# Designing a minibinder against a Synechococcales VapC toxin

The target is a VapC family toxin from a type II toxin-antitoxin system of Synechococcales.

Target sequence: MTPRPQASGFLLDTHALQWWWCSPRLLSEPVREVLRDPAQRVVVSAASWFELAEAHRAGQLPGLEVALERFPQLLEADGLGYLPVWPNHLQRAGRAARPRDAHYQADPGSVDRVDALLVAQAELENLLLISLDAGLLRLGARLFW

Starting binder: SNLSPEERSKVFKVNFMRLNLAALEEFFEKEDEIEDPDDEEEYAELSDAVHDAYAQALEDFFN

Every structure and outcome here is computed, so each verdict on binding is a prediction rather than a laboratory measurement.

## The two helices and their connecting loop

The first mutant combines L24I, Y43D and S47T, and its predicted affinity is lower than that of the starting binder, our initial template. In the template, L24 on helix 1 lies against target A46, A47, F50 and V85. On helix 2, Y43 rests on target G94, while S47 only grazes target P87 and Q91. The mutant has no reliable bound structure. Isoleucine and threonine branch close to the backbone and aspartate removes a ring, so poorer packing is plausible, but no single replacement can be blamed.

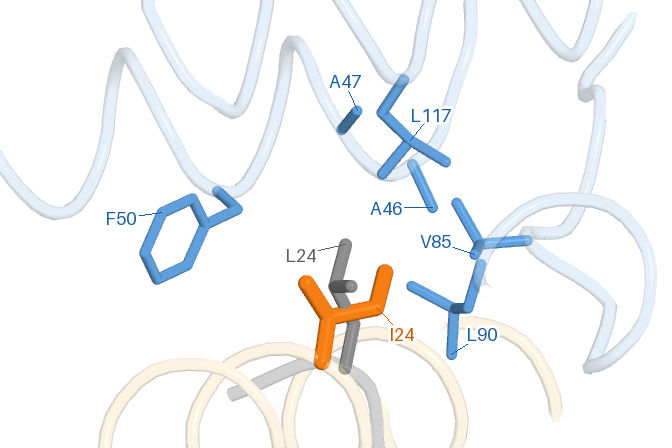
L24I among target A46, A47, F50 and V85, with the old side chain in gray, the new one in orange and target residues in blue. Only one of the repeated predictions is pictured each time, with dashes for its possible hydrogen bonds; the text goes by what most predictions agree on, which may be fewer bonds.

With P37E, D38E and H51Y, the binder is predicted to bind more tightly. In the connecting loop, position 37 gives up a backbone hydrogen bond to target R98 and now just brushes it, and position 38 loses its faint contact with that arginine. On helix 2, H51 touches target P87, whereas Y51 reaches both W86 and P87. The larger ring is an appealing explanation, although it is not tested alone. All three replacements go into the template.

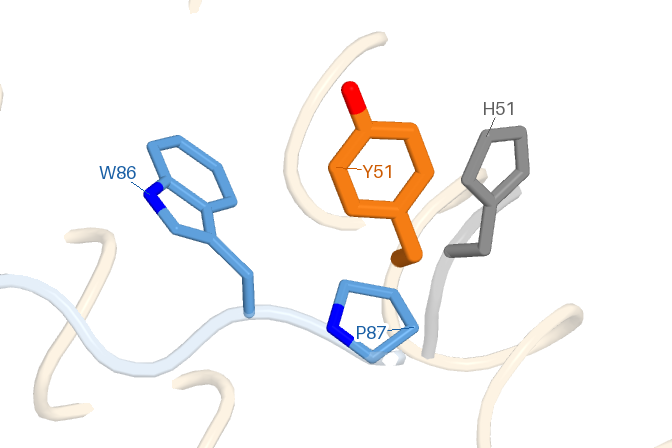
H51Y beside target W86 and P87.

Y43F leaves predicted affinity essentially unchanged. In this template, Y43 hydrogen-bonds to the backbone of target L90. Phenylalanine lacks the hydroxyl and leans on target R95 instead. Either the contacts are of similar value or neither matters much, and the template keeps tyrosine.

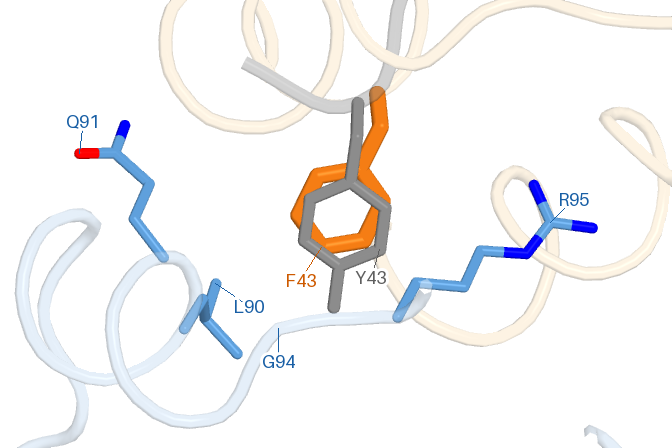
Y43F near target L90, Q91, G94 and R95.

## Helix 1 along target P72, F50 and R113

Combining M17R, R18S and E38N gives much lower predicted affinity. The template's M17 lies on target P72 and Y82, with a backbone hydrogen bond to Y82, and R18 bonds to the backbone of target E69. Binder E38 has no lasting contact. The mutant cannot be placed with confidence. I suspect the helix 1 pair, since arginine brings charge to a nonpolar patch and serine has little of R18's reach.

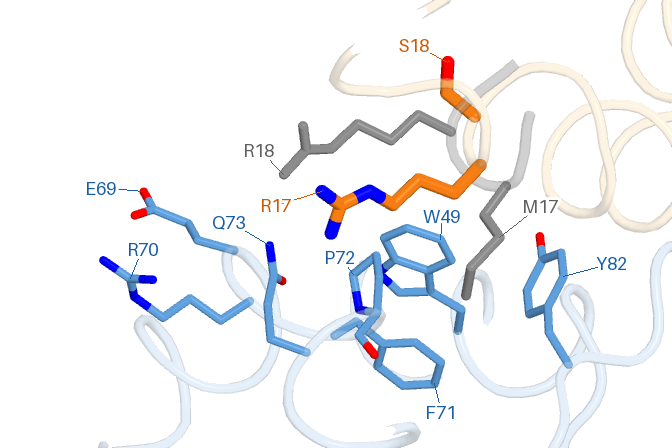
M17R and R18S overlaid on the template's pose, near target W49, E69, P72 and Y82.

The single replacement F28Y is predicted to bind far more weakly. Binder F28, late in helix 1, nestles against target F50 and R113, and its backbone hydrogen-bonds to R113. Adding just a hydroxyl leaves no dependable pose, which suggests that the site lacks either room or a polar partner for it.

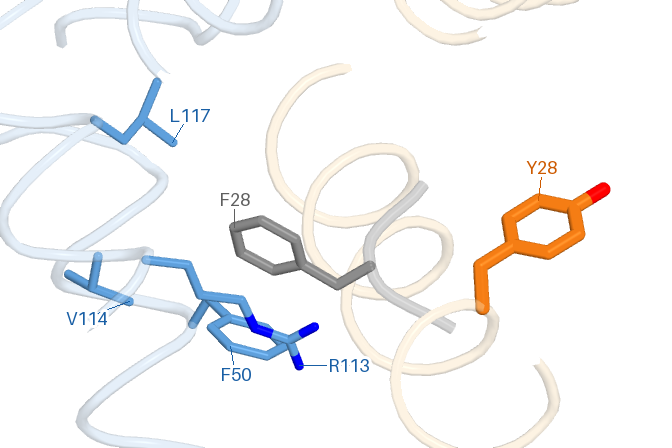
F28Y overlaid on the template's pose, beside target F50, R113, V114 and L117.

For F28I, predicted affinity is also much lower, and the binding position is uncertain. Isoleucine is nonpolar, but it is shorter and branched, with no flat face to offer target F50 or R113. The site appears to select for shape as well as hydrophobicity.

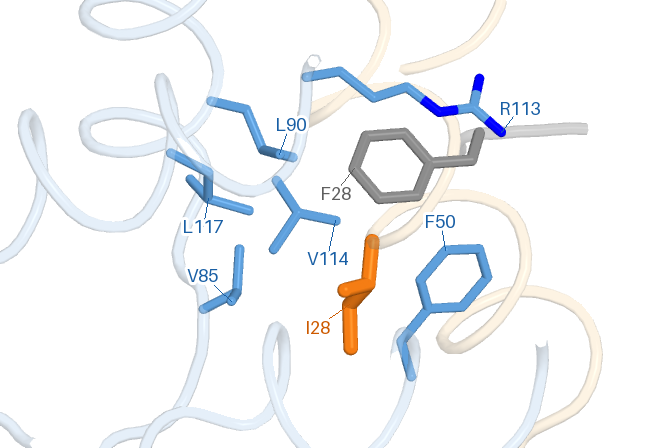
F28I overlaid on the template's pose, among target F50, L90, R113 and L117.

Next door, F27W is predicted to bind more weakly. Both rings contact target L90, so the extra bulk finds no new partner. Meanwhile, binder Y51 loses its contact with target W86. The larger indole may disturb how the two binder helices sit on the target, and the template retains F27.

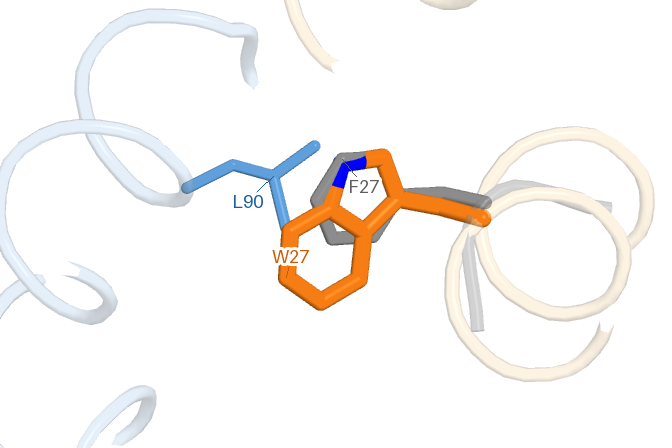
F27W against target L90.

A mutant carrying L24E, E25I and E37Y has far lower predicted affinity. The template's L24 is surrounded by target A46, A47, F50, V85 and L117, E25 lies along target F50, and E37 hardly reaches target R98. No convincing complex emerges for the mutant. Burying a carboxylate among the nonpolar neighbors of position 24 seems the likeliest problem, though the other replacements may contribute.

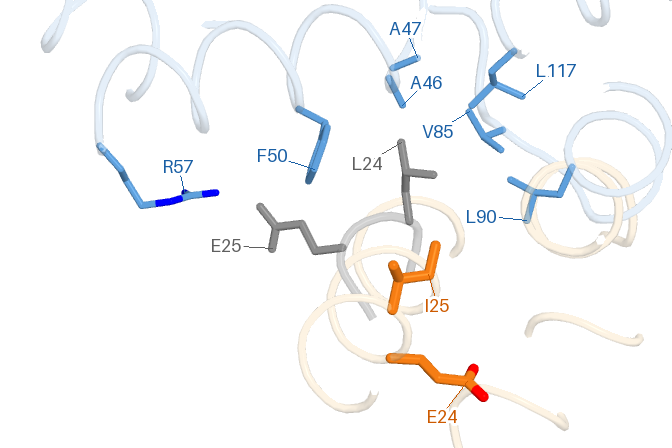
L24E and E25I overlaid on the template's pose, near target A46, F50, R57, V85 and L117.

F16Y, E25F and F28A together are predicted to bind much more weakly. In the template, F16 covers target Y82, P84 and W86, while E25 and F28 both meet target F50. The mutant's pose is too uncertain to read contacts from. Given the single replacements at 28, losing that ring could be enough by itself, so we learn little about Y16 or F25.

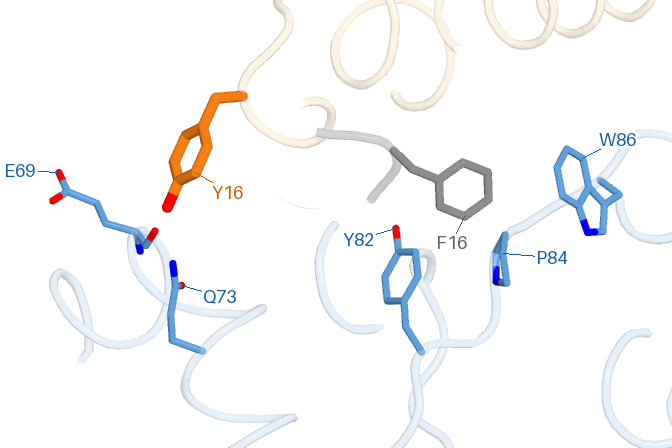
F16Y overlaid on the template's pose, near target Y82, P84 and W86.

## The surfaces around target F50 and L90

With L21N, E38L and Y43W, predicted affinity is much lower and the binder shifts on the target. Binder L21 contacts both W49 and F50 of the target, but N21 keeps only W49, and binder L24 loses F50 too. W43 trades the tyrosine's hydrogen bond for packing on target L90 and G94, while position 38 still has no stable partner. A small polar amide probably suits these aromatic neighbors less well than leucine, although the bulky W43 could also drive the shift.

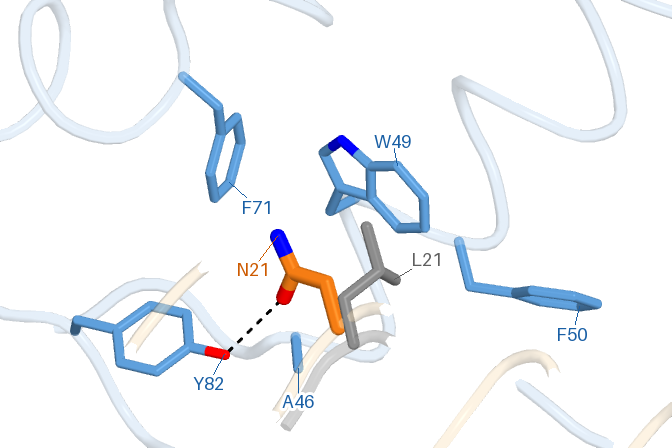
L21N near target A46, W49, F50 and Y82.

F28Q is predicted to bind far more weakly and yields no trustworthy pose. Glutamine can form hydrogen bonds, but its flexible, polar side chain is presumably a poor substitute for the phenyl ring against target F50 and R113.

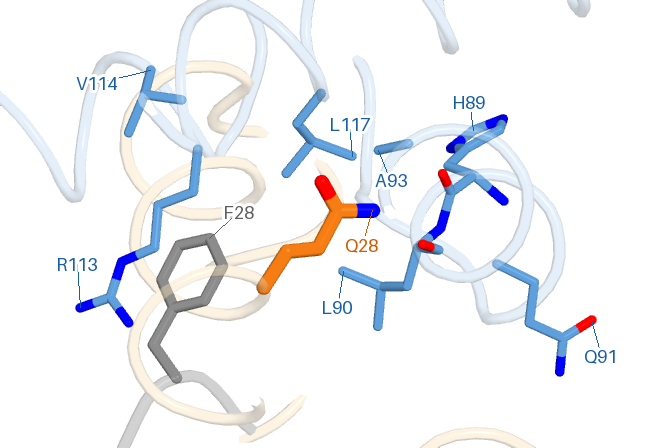
F28Q overlaid on the template's pose, near target L90, R113, V114 and L117.

The combination F16I, E25I and Y51F has much lower predicted affinity. I16 loses the hold that F16 has on target Y82, P84 and W86, while I25 still touches target F50. F51 keeps target P87 and exchanges W86 for V85 and L90. Elsewhere, binder F28 picks up target L117 and binder Y43 picks up target Q91. New contacts evidently do not guarantee a better result. Losing the ring at 16 may be the main cost, but it is not isolated.

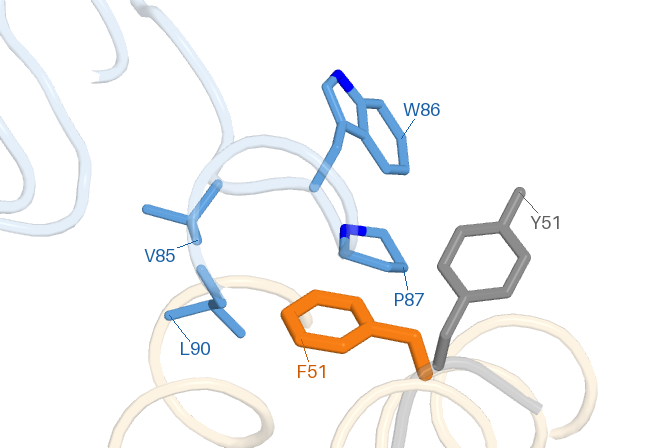
Y51F near target V85, W86, P87 and L90.

## The target's P84–W86 loop and the length of helix 1

N20Q, in the middle of helix 1, is predicted to bind much more tightly. Binder N20 touches target P84 and hydrogen-bonds to the backbone of V85. Glutamine, one methylene longer, preserves both interactions and also packs against V85.

The rest of the interface adjusts. Binder Y43 reaches target R100, Y51 reaches target Q91, and Y54 gains a hydrogen bond to the target's V85 backbone. In exchange, binder M17 loses its backbone bond to target Y82, L24 leaves target A47, and E31 loses its salt bridge to target R113. The gain belongs to this one replacement, though it may act partly by reseating helix 2. Q20 enters the template.

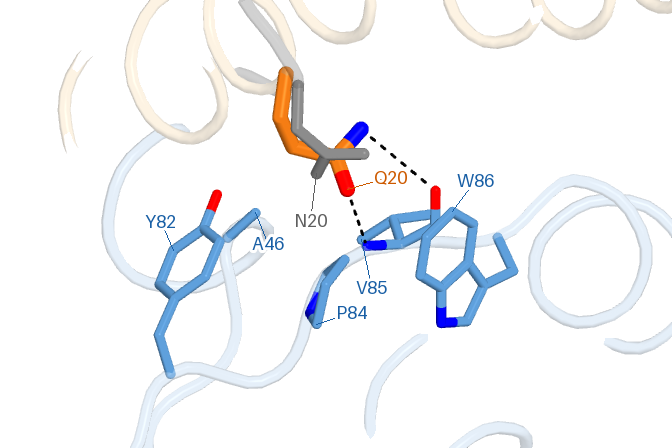
N20Q beside target Y82, P84, V85 and W86.

For R8F, V14E and Q20N, predicted affinity is far lower, with no well-defined pose. Binder R8 has no regular target contact, V14 rests on target P72, and Q20 holds target P84 and V85. Going back to asparagine may forfeit the previous gain, but earlier templates dock with N20. A charged glutamate against the proline is therefore a more plausible reason for the loss of the pose.

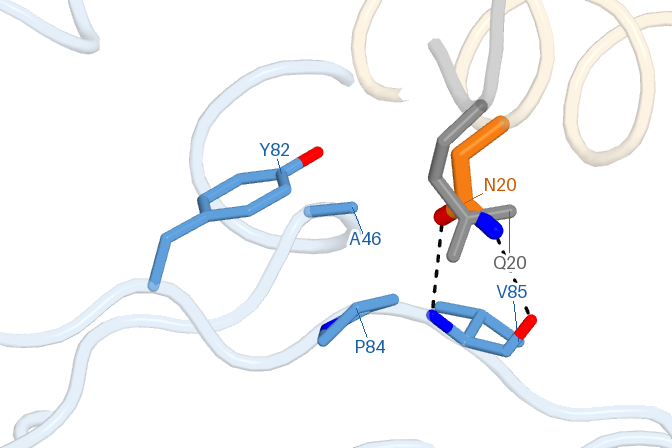
Q20N beside target A46, Y82, P84 and V85.

On the Q20 template, F28Q is again predicted to bind much more weakly. Binder F28 still sits against target F50 and R113 in this background, and without it the binder has no clear placement. The improvement at position 20 apparently does not make this ring dispensable.

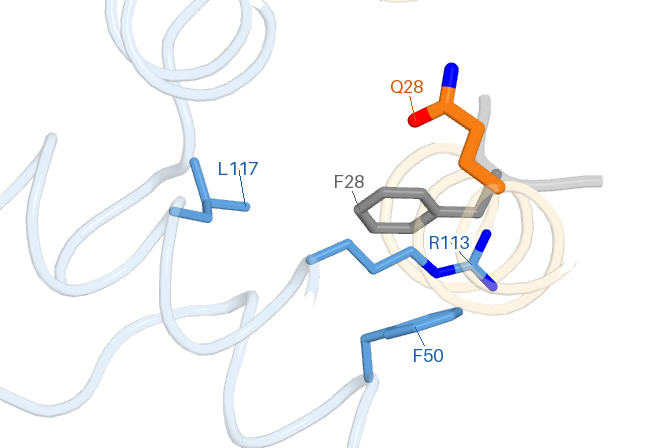
F28Q overlaid on the template's pose, near target F50, R113 and L117.

V14F, M17Y and S47Y together give much lower predicted affinity. The template's V14 and M17 share target P72, with M17 also touching target W49 and Y82, while S47 has no persistent contact. The mutant's docking is unresolved. Two rigid rings one helical turn apart may crowd a surface that accommodates a small valine and a flexible methionine.

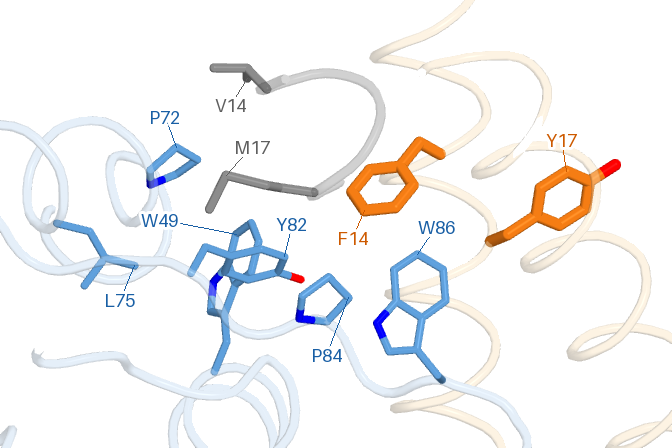
M17Y and V14F overlaid on the template's pose, near target W49, P72, L75 and Y82.

The mutant with K10R, Q20N and E31M is predicted to bind more tightly. Near the start of helix 1, R10 keeps the lysine's salt bridge to target E76 and adds packing against it, as a broad guanidinium group can. N20 stops packing on target V85, but retains P84 and the V85 backbone bond, and hydrogen-bonds to target Y82. Position 31 has no steady partner before or after, so contacts do not explain any effect of methionine.

Because N20Q helps on its own in an earlier background, this result does not show that asparagine is preferable. The other replacements may offset its return or change what fits there. All three are carried into the template.

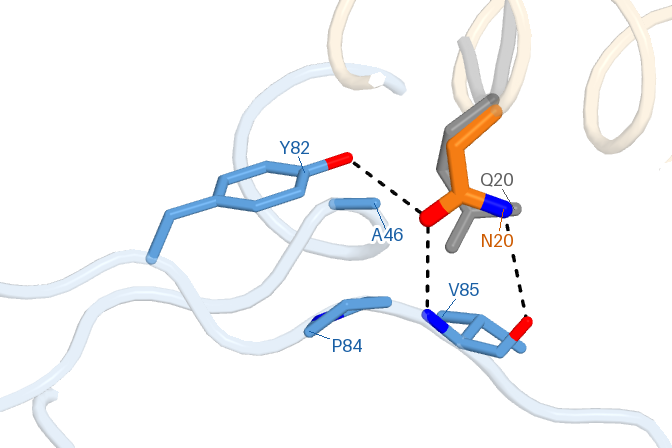
Q20N near target A46, Y82, P84 and V85.

## Contacts with target arginines and Y82

E40Q, at the start of helix 2, has far lower predicted affinity. Binder E40 forms salt bridges with R98 and R100 in a target loop, whereas the similarly sized but neutral Q40 makes no lasting contact. Other contacts rearrange: binder L24 swaps target L90 for A47, Y51 gains target P87 as A55 loses it, and M17 recovers its backbone bond to target Y82. The negative charge probably anchors this end of the helix, so the template keeps E40.

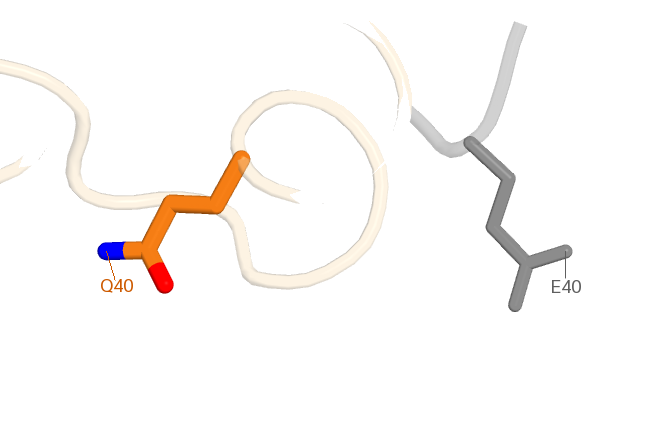
E40Q, with the template binder laid onto the mutant's pose and no target residue close enough to be drawn.

With N20M, F28Y and F62V, the binder is predicted to bind much more weakly and has no credible pose. Methionine cannot reproduce the amide hydrogen bonds from binder N20 to target Y82 and the V85 backbone. Binder F62, at the end of helix 2, makes no regular target contact. F28Y alters the ring against target F50 and R113 and is already damaging alone, so the cost of M20 remains unknown.

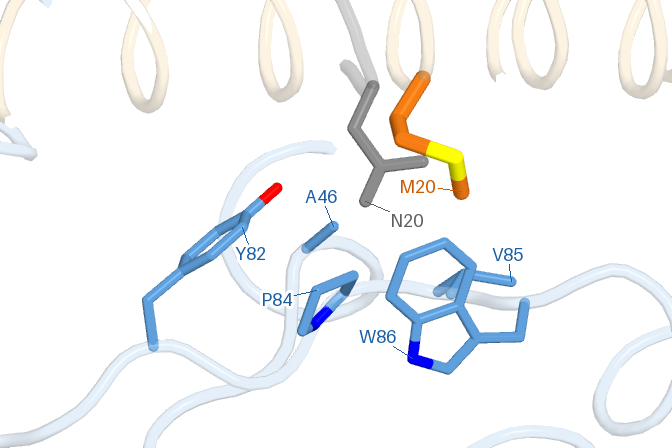
N20M overlaid on the template's pose, near target Y82, P84, V85 and W86.

## The whole interface

The best design is the template carrying K10R, E31M, P37E, D38E and H51Y, with position 20 back at asparagine. Its predicted affinity is much higher than the starting binder's, and its interface is modelled with confidence.

Final binder: SNLSPEERSRVFKVNFMRLNLAALEEFFEKMDEIEDEEDEEEYAELSDAVYDAYAQALEDFFN

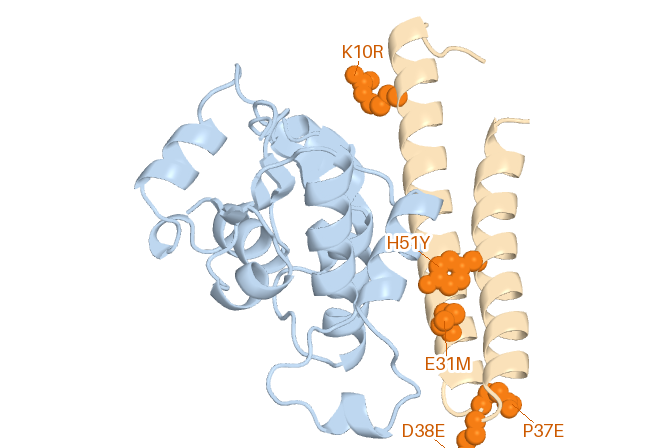
The final complex, with the target in pale blue, the binder in pale orange and side chains that differ from the start as orange spheres.

## What this target wants from a binder

The predictions favor a largely nonpolar face on helix 1. The clearest preference is phenylalanine at 28, against target F50 and R113, where tyrosine, isoleucine and glutamine each sharply lower predicted affinity. At 27, phenylalanine suits target L90 better than tryptophan. Combined replacements give less direct support for V14 and M17 around target P72, F16 on target P84 and W86, and L21 and L24 around target F50.

At position 20, they favor an amide that can bond to the target's V85 backbone. Glutamine gives a large predicted gain as a single replacement, while asparagine serves in the best design.

Complementary charges border this face. The strongest evidence is for glutamate at 40, facing target R98 and R100. The final model also pairs binder R10 with target E76, E25 with target R57, and D32 with target R113. On helix 2, Y51, Y54, A55 and L58 cover the target's V85–Q91 stretch, and position 43 accepts tyrosine or phenylalanine about equally in the background tested.

The predictions argue most firmly against replacing F28, enlarging F27 or neutralizing E40. More tentatively, they discourage charged or polar side chains at 14, 17, 21 and 24, crowding 14 and 17 with rings, and removing the ring at 16.